The target was a glutaredoxin-dependent peroxiredoxin from Brassica, an enzyme of a family that reduces peroxides. The binding site centred on an exposed strand, flanked by loops, helices and the target's N-terminus.

Target sequence: MEIFMVDFLAKYKKSSLDPTSNDVKTVTVSSLTAGKKTILFAVPGAFTPTCSQKHVPGFVSKAAELRSKGVDVIACVSVNDAFVMEAWRKDLGINDEVMLLSDGNGEFTGKLGVELDLRDKPVGLGVRSRRYAILAEDGVVKVLNLEEGGAFTNSSAEDMLKAL

Starting design, a 79-residue minibinder: EEEEEEELIVRVRGIARFSSGRELEVRMRKKVRVRKGDEEEVERLSRRYARRIRRIMRRLTEGVEDPEIEITVEVVPVN

Structure prediction before any mutation:
Amino acid sequence: MEIFMVDFLAKYKKSSLDPTSNDVKTVTVSSLTAGKKTILFAVPGAFTPTCSQKHVPGFVSKAAELRSKGVDVIACVSVNDAFVMEAWRKDLGINDEVMLLSDGNGEFTGKLGVELDLRDKPVGLGVRSRRYAILAEDGVVKVLNLEEGGAFTNSSAEDMLKAL
Amino acid sequence: EEEEEEELIVRVRGIARFSSGRELEVRMRKKVRVRKGDEEEVERLSRRYARRIRRIMRRLTEGVEDPEIEITVEVVPVN
């Protein structure tokens, strides 16, 4: 078995100096993980309080320390479209510290089995991802720190530093 | 009055070991508030979380000849 992670297509937008370039880019999980040490974490949604105030900013603030321990890629996945994820990146002031990736159709989330079904809640969020953080080495998942629902107790940048 | 509540941490750890020597570790922890002494509720939560971890481990190991999977659950007071 070469890879434990399920291959999928993620979407993101990358800002460009060319004002006519506004294309949505597609990236595979294999391209983010093959031959690399990767942290892939997930949030229930862009622009939501814990995600915007704690989870993503925590990885941004620790990005240099994580890289000093050999991490090549730090990426956040959310069940949102790529346009929302790019607007969120701008709102948070992120450059290249953390990639913000769209799983807008929930393909990766569903294949991993980490759906957060909020359809029975009066908040208008539908089906999202549970919060988690993954450490992968050369496409192989070594650690998955999974949160119950949208809680934030074991999937922080500090928690991932302990796994390194 | 009714029973007071306590806060507990449920920690679930899953390890999959392959014949190649590779390992996969999945961890989940959850702070829960339960009625003091409600062992049945704690047991139900523990089983629910363990089932979730086992499901995720199966997804992550799909297509691999059956690894040895060990799941442990630990319940501790909040400190």
């Amino acid at each position: 078995m070469e890879i434990f992670m399920v291959d999928f297509l993620a979407k993101y937008k990358k800002s460009s100096l060319d004002p006519t370039s506004n294309d949505v880019k597609t990236v595979t999980v294999s391209s983010l993980t093959a031959g690399k040490k990767t942290i892939l974490f997930a949030v229930p949604g862009a622009f939501t309080p814990t995600c915007s105030q704690k989870h993503v900013p925590g990885f941004v603030s620790k990005a240099a320390e994580l890289r000093s321990k050999g991490v090549d890629v730090i990426a956040c996945v959310s069940v949102n479209d790529a346009f929302v994820m790019e607007a969120w990146r701008k709102d948070l002031g992120i450059n290249d510290e953390v990639m913000l990736l769209s799983d807008g159709n929930g393909e990766f989330t569903g294949k991993l089995g980490v759906e957060l079904d909020l359809r029975d809640k009066p908040v208008g969020l539908g089906v999202r991802s549970r919060r988690y953080a993954i450490l992968a080495e050369d496409g192989v998942v070594k650690v998955l720190n999974l949160e119950e629902g949208g809680a934030f107790t074991n999937s922080s940048a500090e928690d991932m530093l302990k796994a390194l | 009055e009714e029973e007071e509540e306590e806060e507990l941490i449920v920690r679930v750890r899953g390890i999959a070991r392959f014949s190649s020597g590779r390992e996969l570790e999945v961890r989940m922890r959850k702070k829960v508030r339960v009625r003091k002494g409600d062992e049945e509720e704690v047991e139900r939560l523990s089983r629910r979380y363990a089932r979730r971890i086992r499901r995720i481990m199966r997804r992550l190991t799909e297509g691999v000849e059956d690894p040895e999977i060990e799941i442990t659950v630990e319940v501790v007071p909040v400190n």

The binder's second strand paired with target Lys142, Leu144 and Leu146 through backbone hydrogen bonds, while its helix lay against Leu112, Leu146 and Glu148 of the target. All structures and effects here were computed, not measured, by comparing how a structure prediction model rated each interface.

## Variant 1: R59L

R59L left predicted binding about the same as in the starting design, which remained the running best. Arg59, on the binder's helix, had hydrogen-bonded to the backbone of target Gly110 and Lys111. Leucine instead rested against target Leu112, perhaps an even exchange of polar for hydrophobic contact.

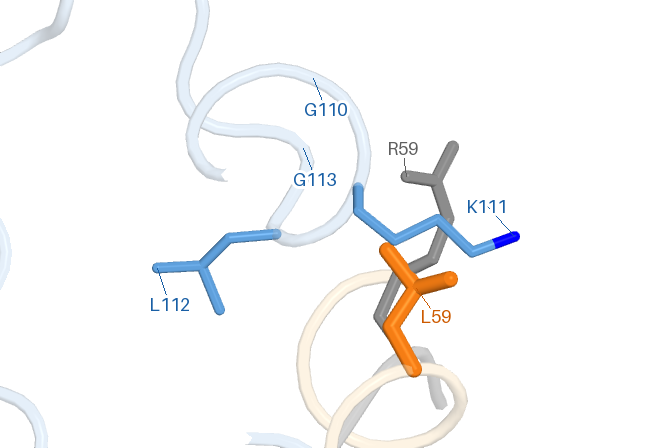
R59L near target Gly110, Lys111 and Leu112, with the old side chain gray, the new one orange and target residues blue. Here and below, any dashes link polar atoms that lie close in one sampled model; a bond that most other predictions lack is treated as absent in the text.

## Variant 2: K31P

K31P was predicted to bind more tightly and became the running best. Lys31, on the binder's second strand, had no consistent target contact, and proline only grazed target Thr153. So light a touch explains little, though the ring may have usefully stiffened the backbone.

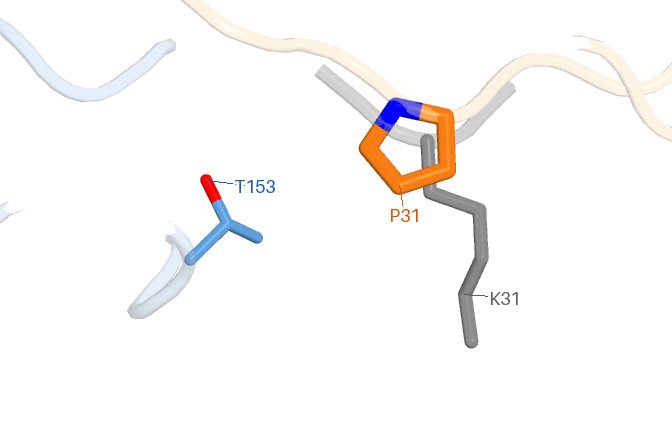
K31P beside target Thr153.

## Variant 3: L24R+V26Q

L24R+V26Q was far less likely to bind, by the model, which could not place it reliably. On the pairing strand, binder Leu24 had covered target Met5 and Val141, and binder Val26 had covered target Leu144. Polar side chains probably suited this greasy patch poorly, though neither was tested alone.

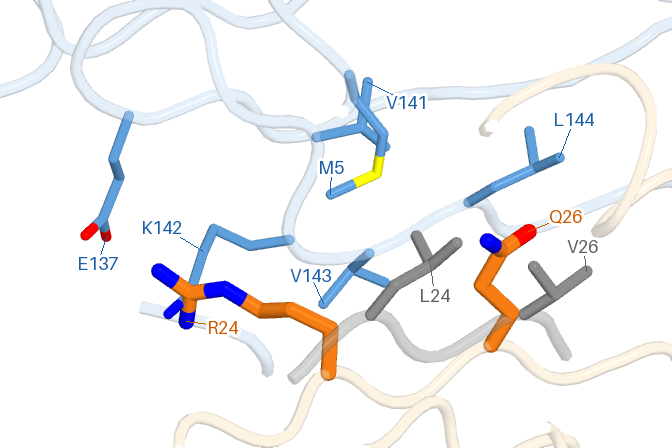
L24R+V26Q laid onto the earlier pose, near target Met5, Val141 and Leu144.

## Variant 4: Y49F+I56V

With Y49F+I56V, predicted binding tightened, and both helix replacements were carried forward. Binder Phe49 lay against target Glu148 as tyrosine had, so the hydroxyl seemed dispensable. Binder Ile56 had brushed several residues, whereas the smaller valine settled against target Val114. Either change could have supplied the gain.

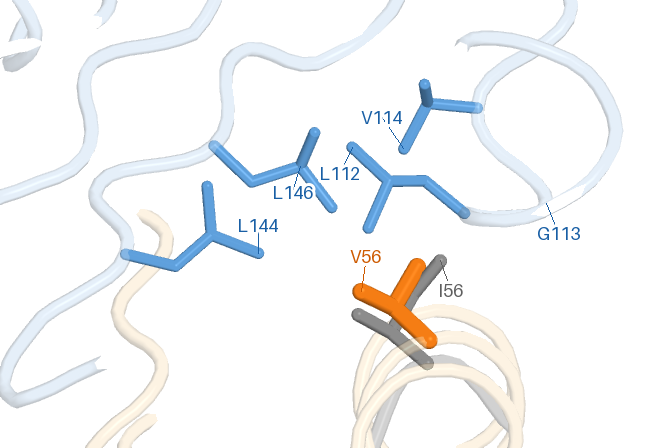
I56V among target Leu112, Val114, Leu144 and Leu146.

## Variant 5: L24H+L60P+E65R

The model judged L24H+L60P+E65R much less likely to bind and gave it no dependable pose. Binder Leu24 had touched target Ile3 and Val141, and binder Leu60 had touched target Leu112 and Val141. Histidine is more polar and proline disrupts helices, which may have outweighed any benefit from removing binder Glu65's like charge near target Glu2.

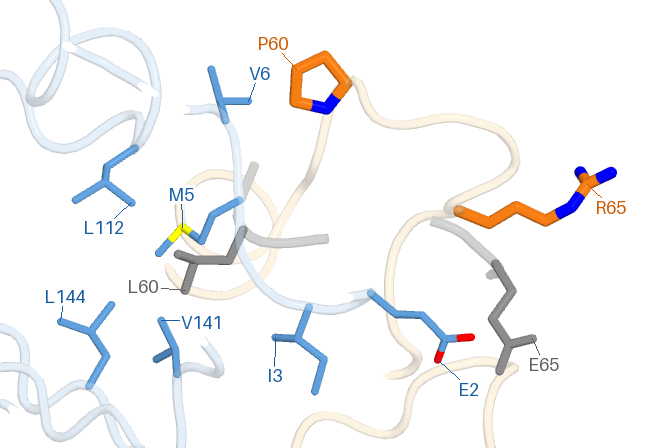
L60P and E65R laid onto the earlier pose, near target Glu2, Leu112 and Val141.

## Variant 6: F49R

F49R was predicted to bind more weakly than the running best. This came despite a new salt bridge from binder Arg49 to target Glu148 and added contacts along the binder's strand. The aromatic ring's packing was presumably worth more than an ion pair, which must compete with water.

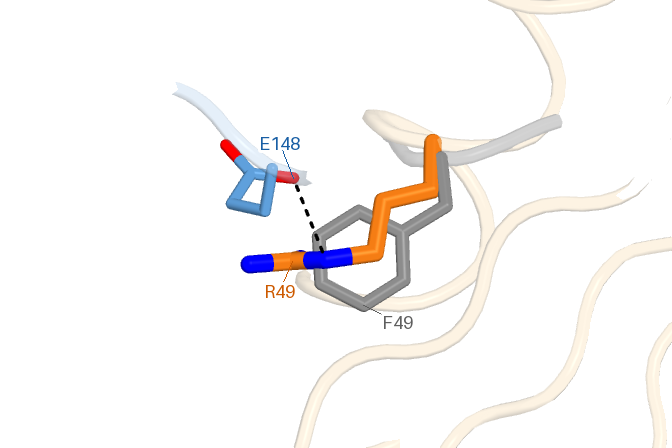
F49R beside target Glu148.

## Variant 7: E25F+E65Y

E25F+E65Y made binding far less likely, by the model, and its position on the target was uncertain. Binder Glu25 had paired with target Lys142 and Leu144 through backbone atoms, which phenylalanine also has, and binder Glu65 had sat near the like-charged target Glu2. These contacts did not explain the loss.

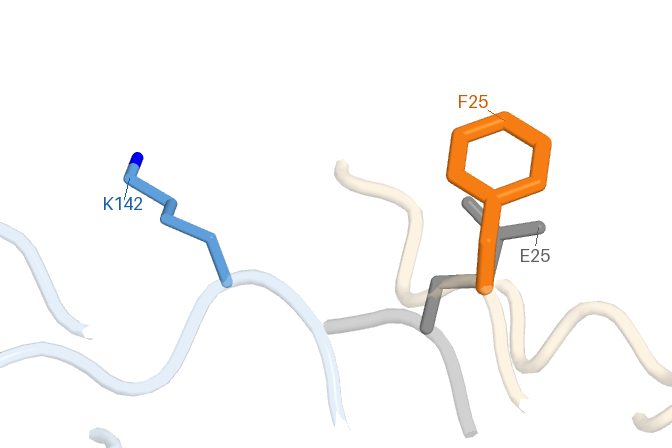
E25F laid onto the earlier pose, beside target Lys142.

## Variant 8: M28L+F49H

For M28L+F49H, the modelled likelihood of binding fell steeply, with no trustworthy pose. Binder Met28 had leaned on target Leu146, and binder Phe49 on target Glu148. Histidine, like arginine before it, made position 49 more polar, but leucine's different shape could also have contributed.

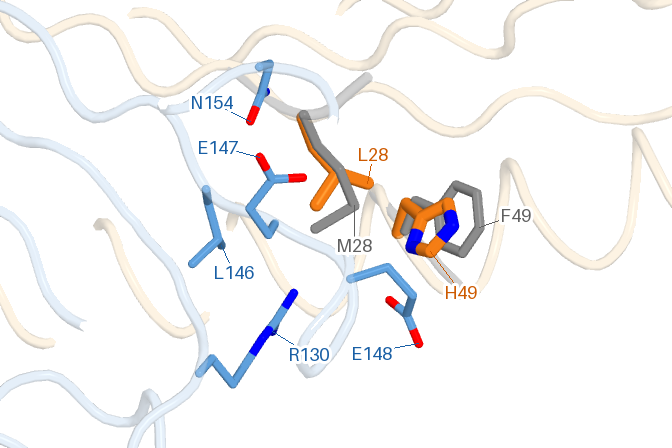
M28L+F49H near target Leu146 and Glu148.

## Variant 9: R27F

R27F was predicted to bind much more weakly. The binder's strand kept its backbone hydrogen bonds to target Leu144, Leu146 and Asn154, but arginine's contact with target Val143 disappeared. Backbone pairing was evidently not enough; this site probably needed arginine's flexible reach or its charge.

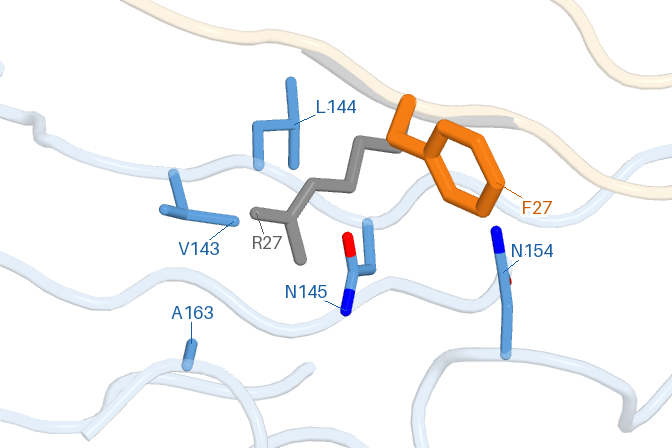
R27F near target Val143, Leu144 and Asn154.

## Variant 10: E23D+R29Y+P31M

Predicted binding was far weaker with E23D+R29Y+P31M. Binder position 23 was peripheral before and after. Tyr29 lost the binder's hydrogen bond to the backbone of target Thr153, and Met31 gave up proline's contact with that same residue. A looser hold on this loop was a plausible cause, although binder Leu24 also left target Ile3.

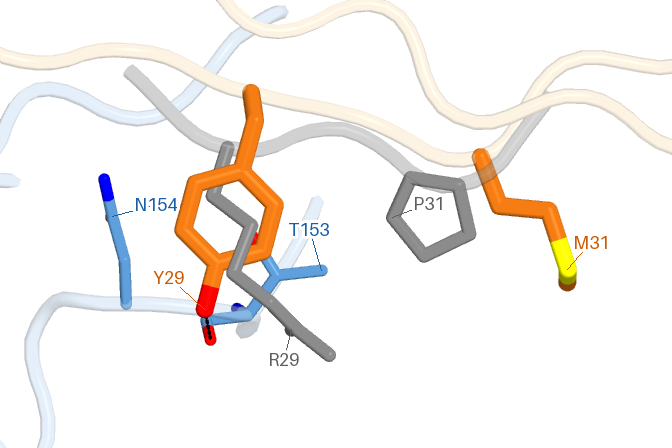
R29Y and P31M beside target Thr153 and Asn154.

## Variant 11: R27I+R48L

By the model, R27I+R48L was far less likely to bind, and no convincing pose emerged. Binder Arg48 had only skimmed target Glu148, whereas binder Arg27 had lain against target Val143 within the strand pairing. Given R27F, losing Arg27 was the likelier cause, though not isolated here.

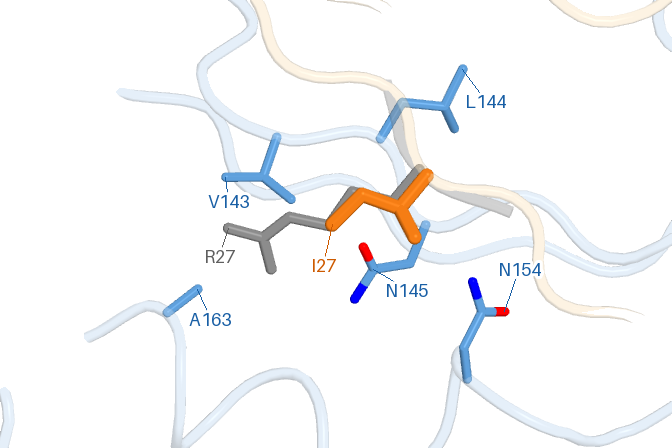
R27I near target Val143, Leu144 and Asn154.

## Variant 12: L24V

L24V was predicted to bind more tightly, making it the running best. Binder Val24 kept leucine's contact with target Val141 but released target Ile3, which binder Val64 picked up. Binder Arg22 and Arg59 each lost a contact. Valine favors strands and, unlike the arginine and histidine tried here, is hydrophobic, which may explain its fit.

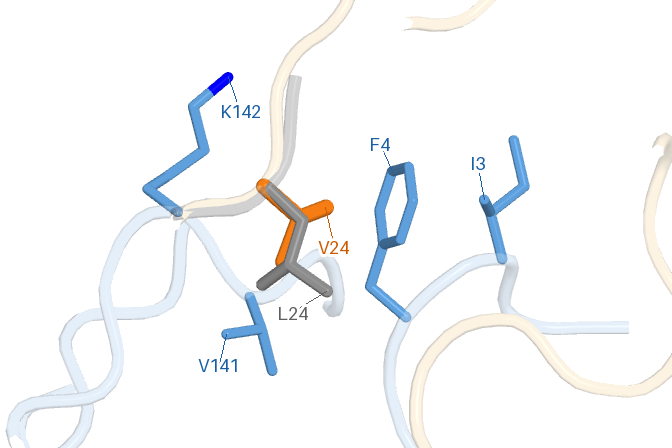
L24V near target Ile3 and Val141.

## Variant 13: L8Y

L8Y made no appreciable difference to predicted binding and was not kept. Neither side chain, on the binder's first strand, steadily touched the target. Binder Arg59 lost a contact with target Lys111 at no evident cost.

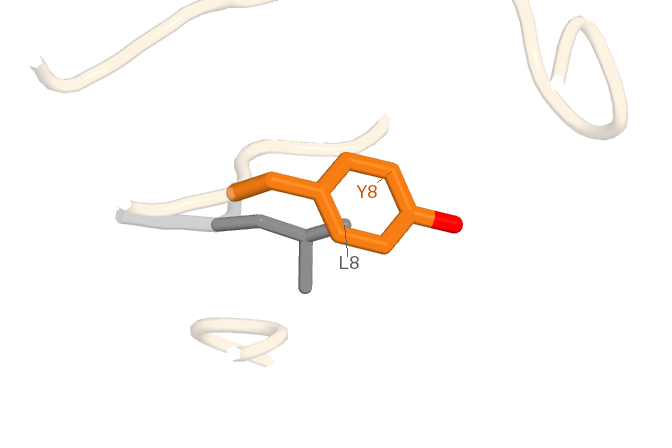
L8Y, with no target residue close enough to draw.

## Variant 14: M28V

M28V weakened predicted binding. Binder Met28 had spanned target Leu146 and Glu148, while valine reached only Leu146. The short side chain may have filled this space less well, and a new contact between binder Arg22 and target Val140 did not compensate.

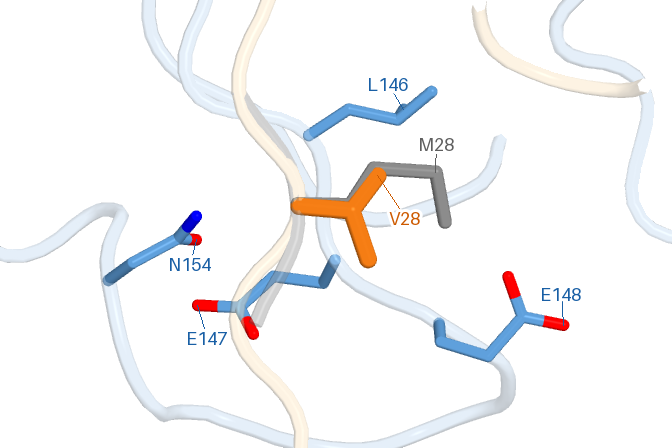
M28V near target Leu146 and Glu148.

## Variant 15: R52N+L60F

R52N+L60F was predicted to bind far more weakly, although its contacts looked attractive. On the binder's helix, Asn52 replaced a like-charge encounter with target Arg130 by a hydrogen bond, and Phe60 added target Leu144 to its neighbors. However, position 52 lost target Leu146 and binder Val64 lost target Ile3. The bulkier ring may have displaced the helix, but the effects could not be separated.

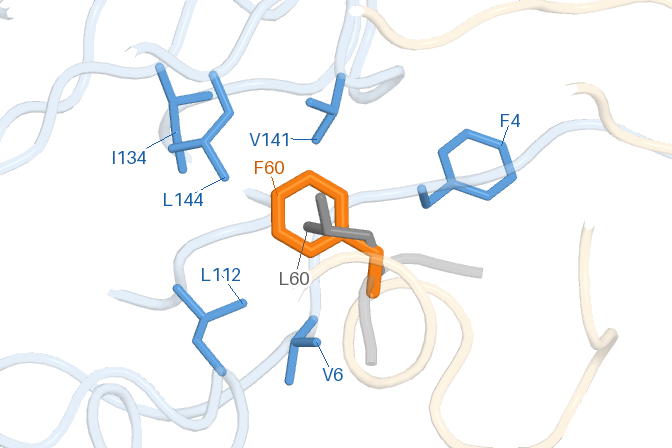
L60F among target Leu112, Val141 and Leu144.

## Variant 16: E25V+V26T+K30L

E25V+V26T+K30L brought a large drop in predicted binding. Along the binder's strand, Val25 kept the backbone pairing, Thr26 still touched target Leu144, and Leu30 met target Glu148. Yet binder Arg27 left target Val143, and binder Arg48 lost a salt bridge to Glu148. Those losses, or threonine's hydroxyl against a hydrophobic surface, might have been responsible.

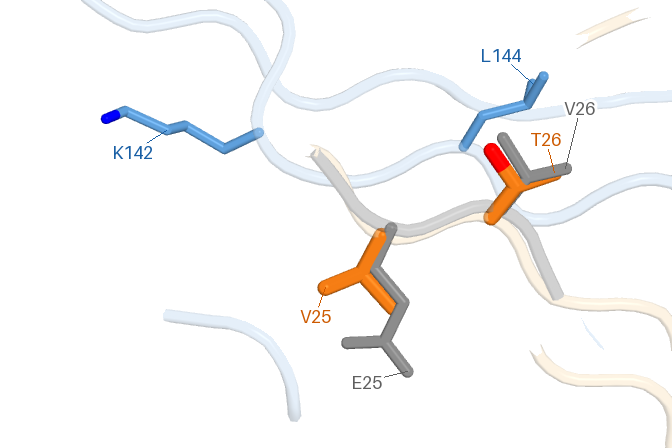
E25V and V26T beside target Lys142 and Leu144.

## Variant 17: E1S+M28I+I53V

E1S+M28I+I53V was predicted to bind more tightly and became the running best. Binder positions 1 and 53 had no lasting target contact. Binder Ile28 retained target Leu146 but lost Glu148, as valine had, so that loss alone could not explain M28V; isoleucine's extra carbon may have mattered. Binder Lys30, Arg59 and Leu60 gained target Ala151, Gly113 and Phe4, respectively. No single replacement could be credited.

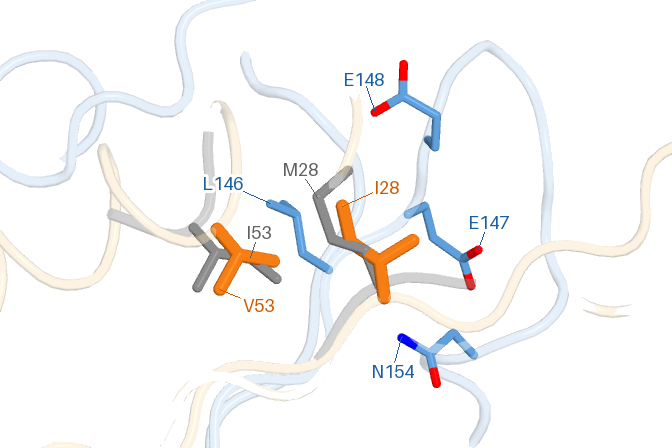
M28I and I53V, with target Leu146 and Glu148 nearby.

## What the target wanted

The overall best design carried E1S+L24V+M28I+K31P+Y49F+I53V+I56V. It had a confidently modelled interface and was predicted to bind far more tightly than the start.

Final sequence: SEEEEEELIVRVRGIARFSSGREVEVRIRKPVRVRKGDEEEVERLSRRFARRVRRVMRRLTEGVEDPEIEITVEVVPVN

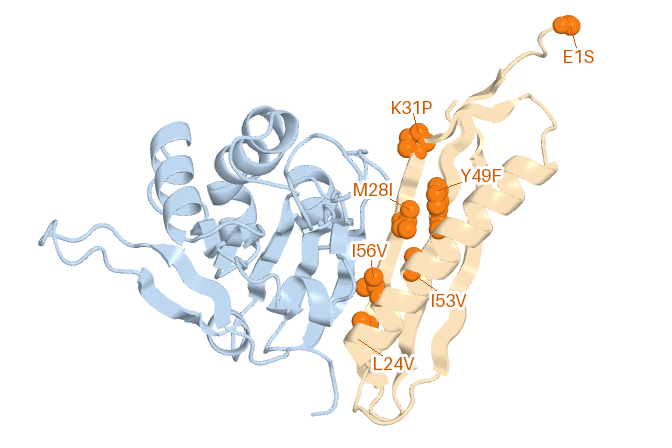
The final complex, with the target pale blue, the binder pale orange and side chains changed from the start as orange spheres.

The predictions favored a binder strand paired through positions 25 and 27 with target Lys142, Leu144 and Leu146. Beside it, they favored compact hydrophobic side chains, binder Val24, Val26, Ile28, Val56 and Leu60, over target Ile3, Leu112, Val141, Leu144 and Leu146. Near target Glu148, the preferred design had aromatic Phe49, with Arg48 and Arg52 supplying salt bridges. Binder Arg27 lay against target Val143, while Arg29 and Pro31 held the target's Thr153 loop.

The predictions argued against an aromatic at binder position 27, arginine at 49 and shrinking 28 to valine. Less certainly, since these came in combinations, they disfavored polar residues at 24 and 26, proline or phenylalanine at 60, and replacing Glu25, Arg29 or Arg52. A new salt bridge or hydrogen bond did not by itself ensure tighter predicted binding.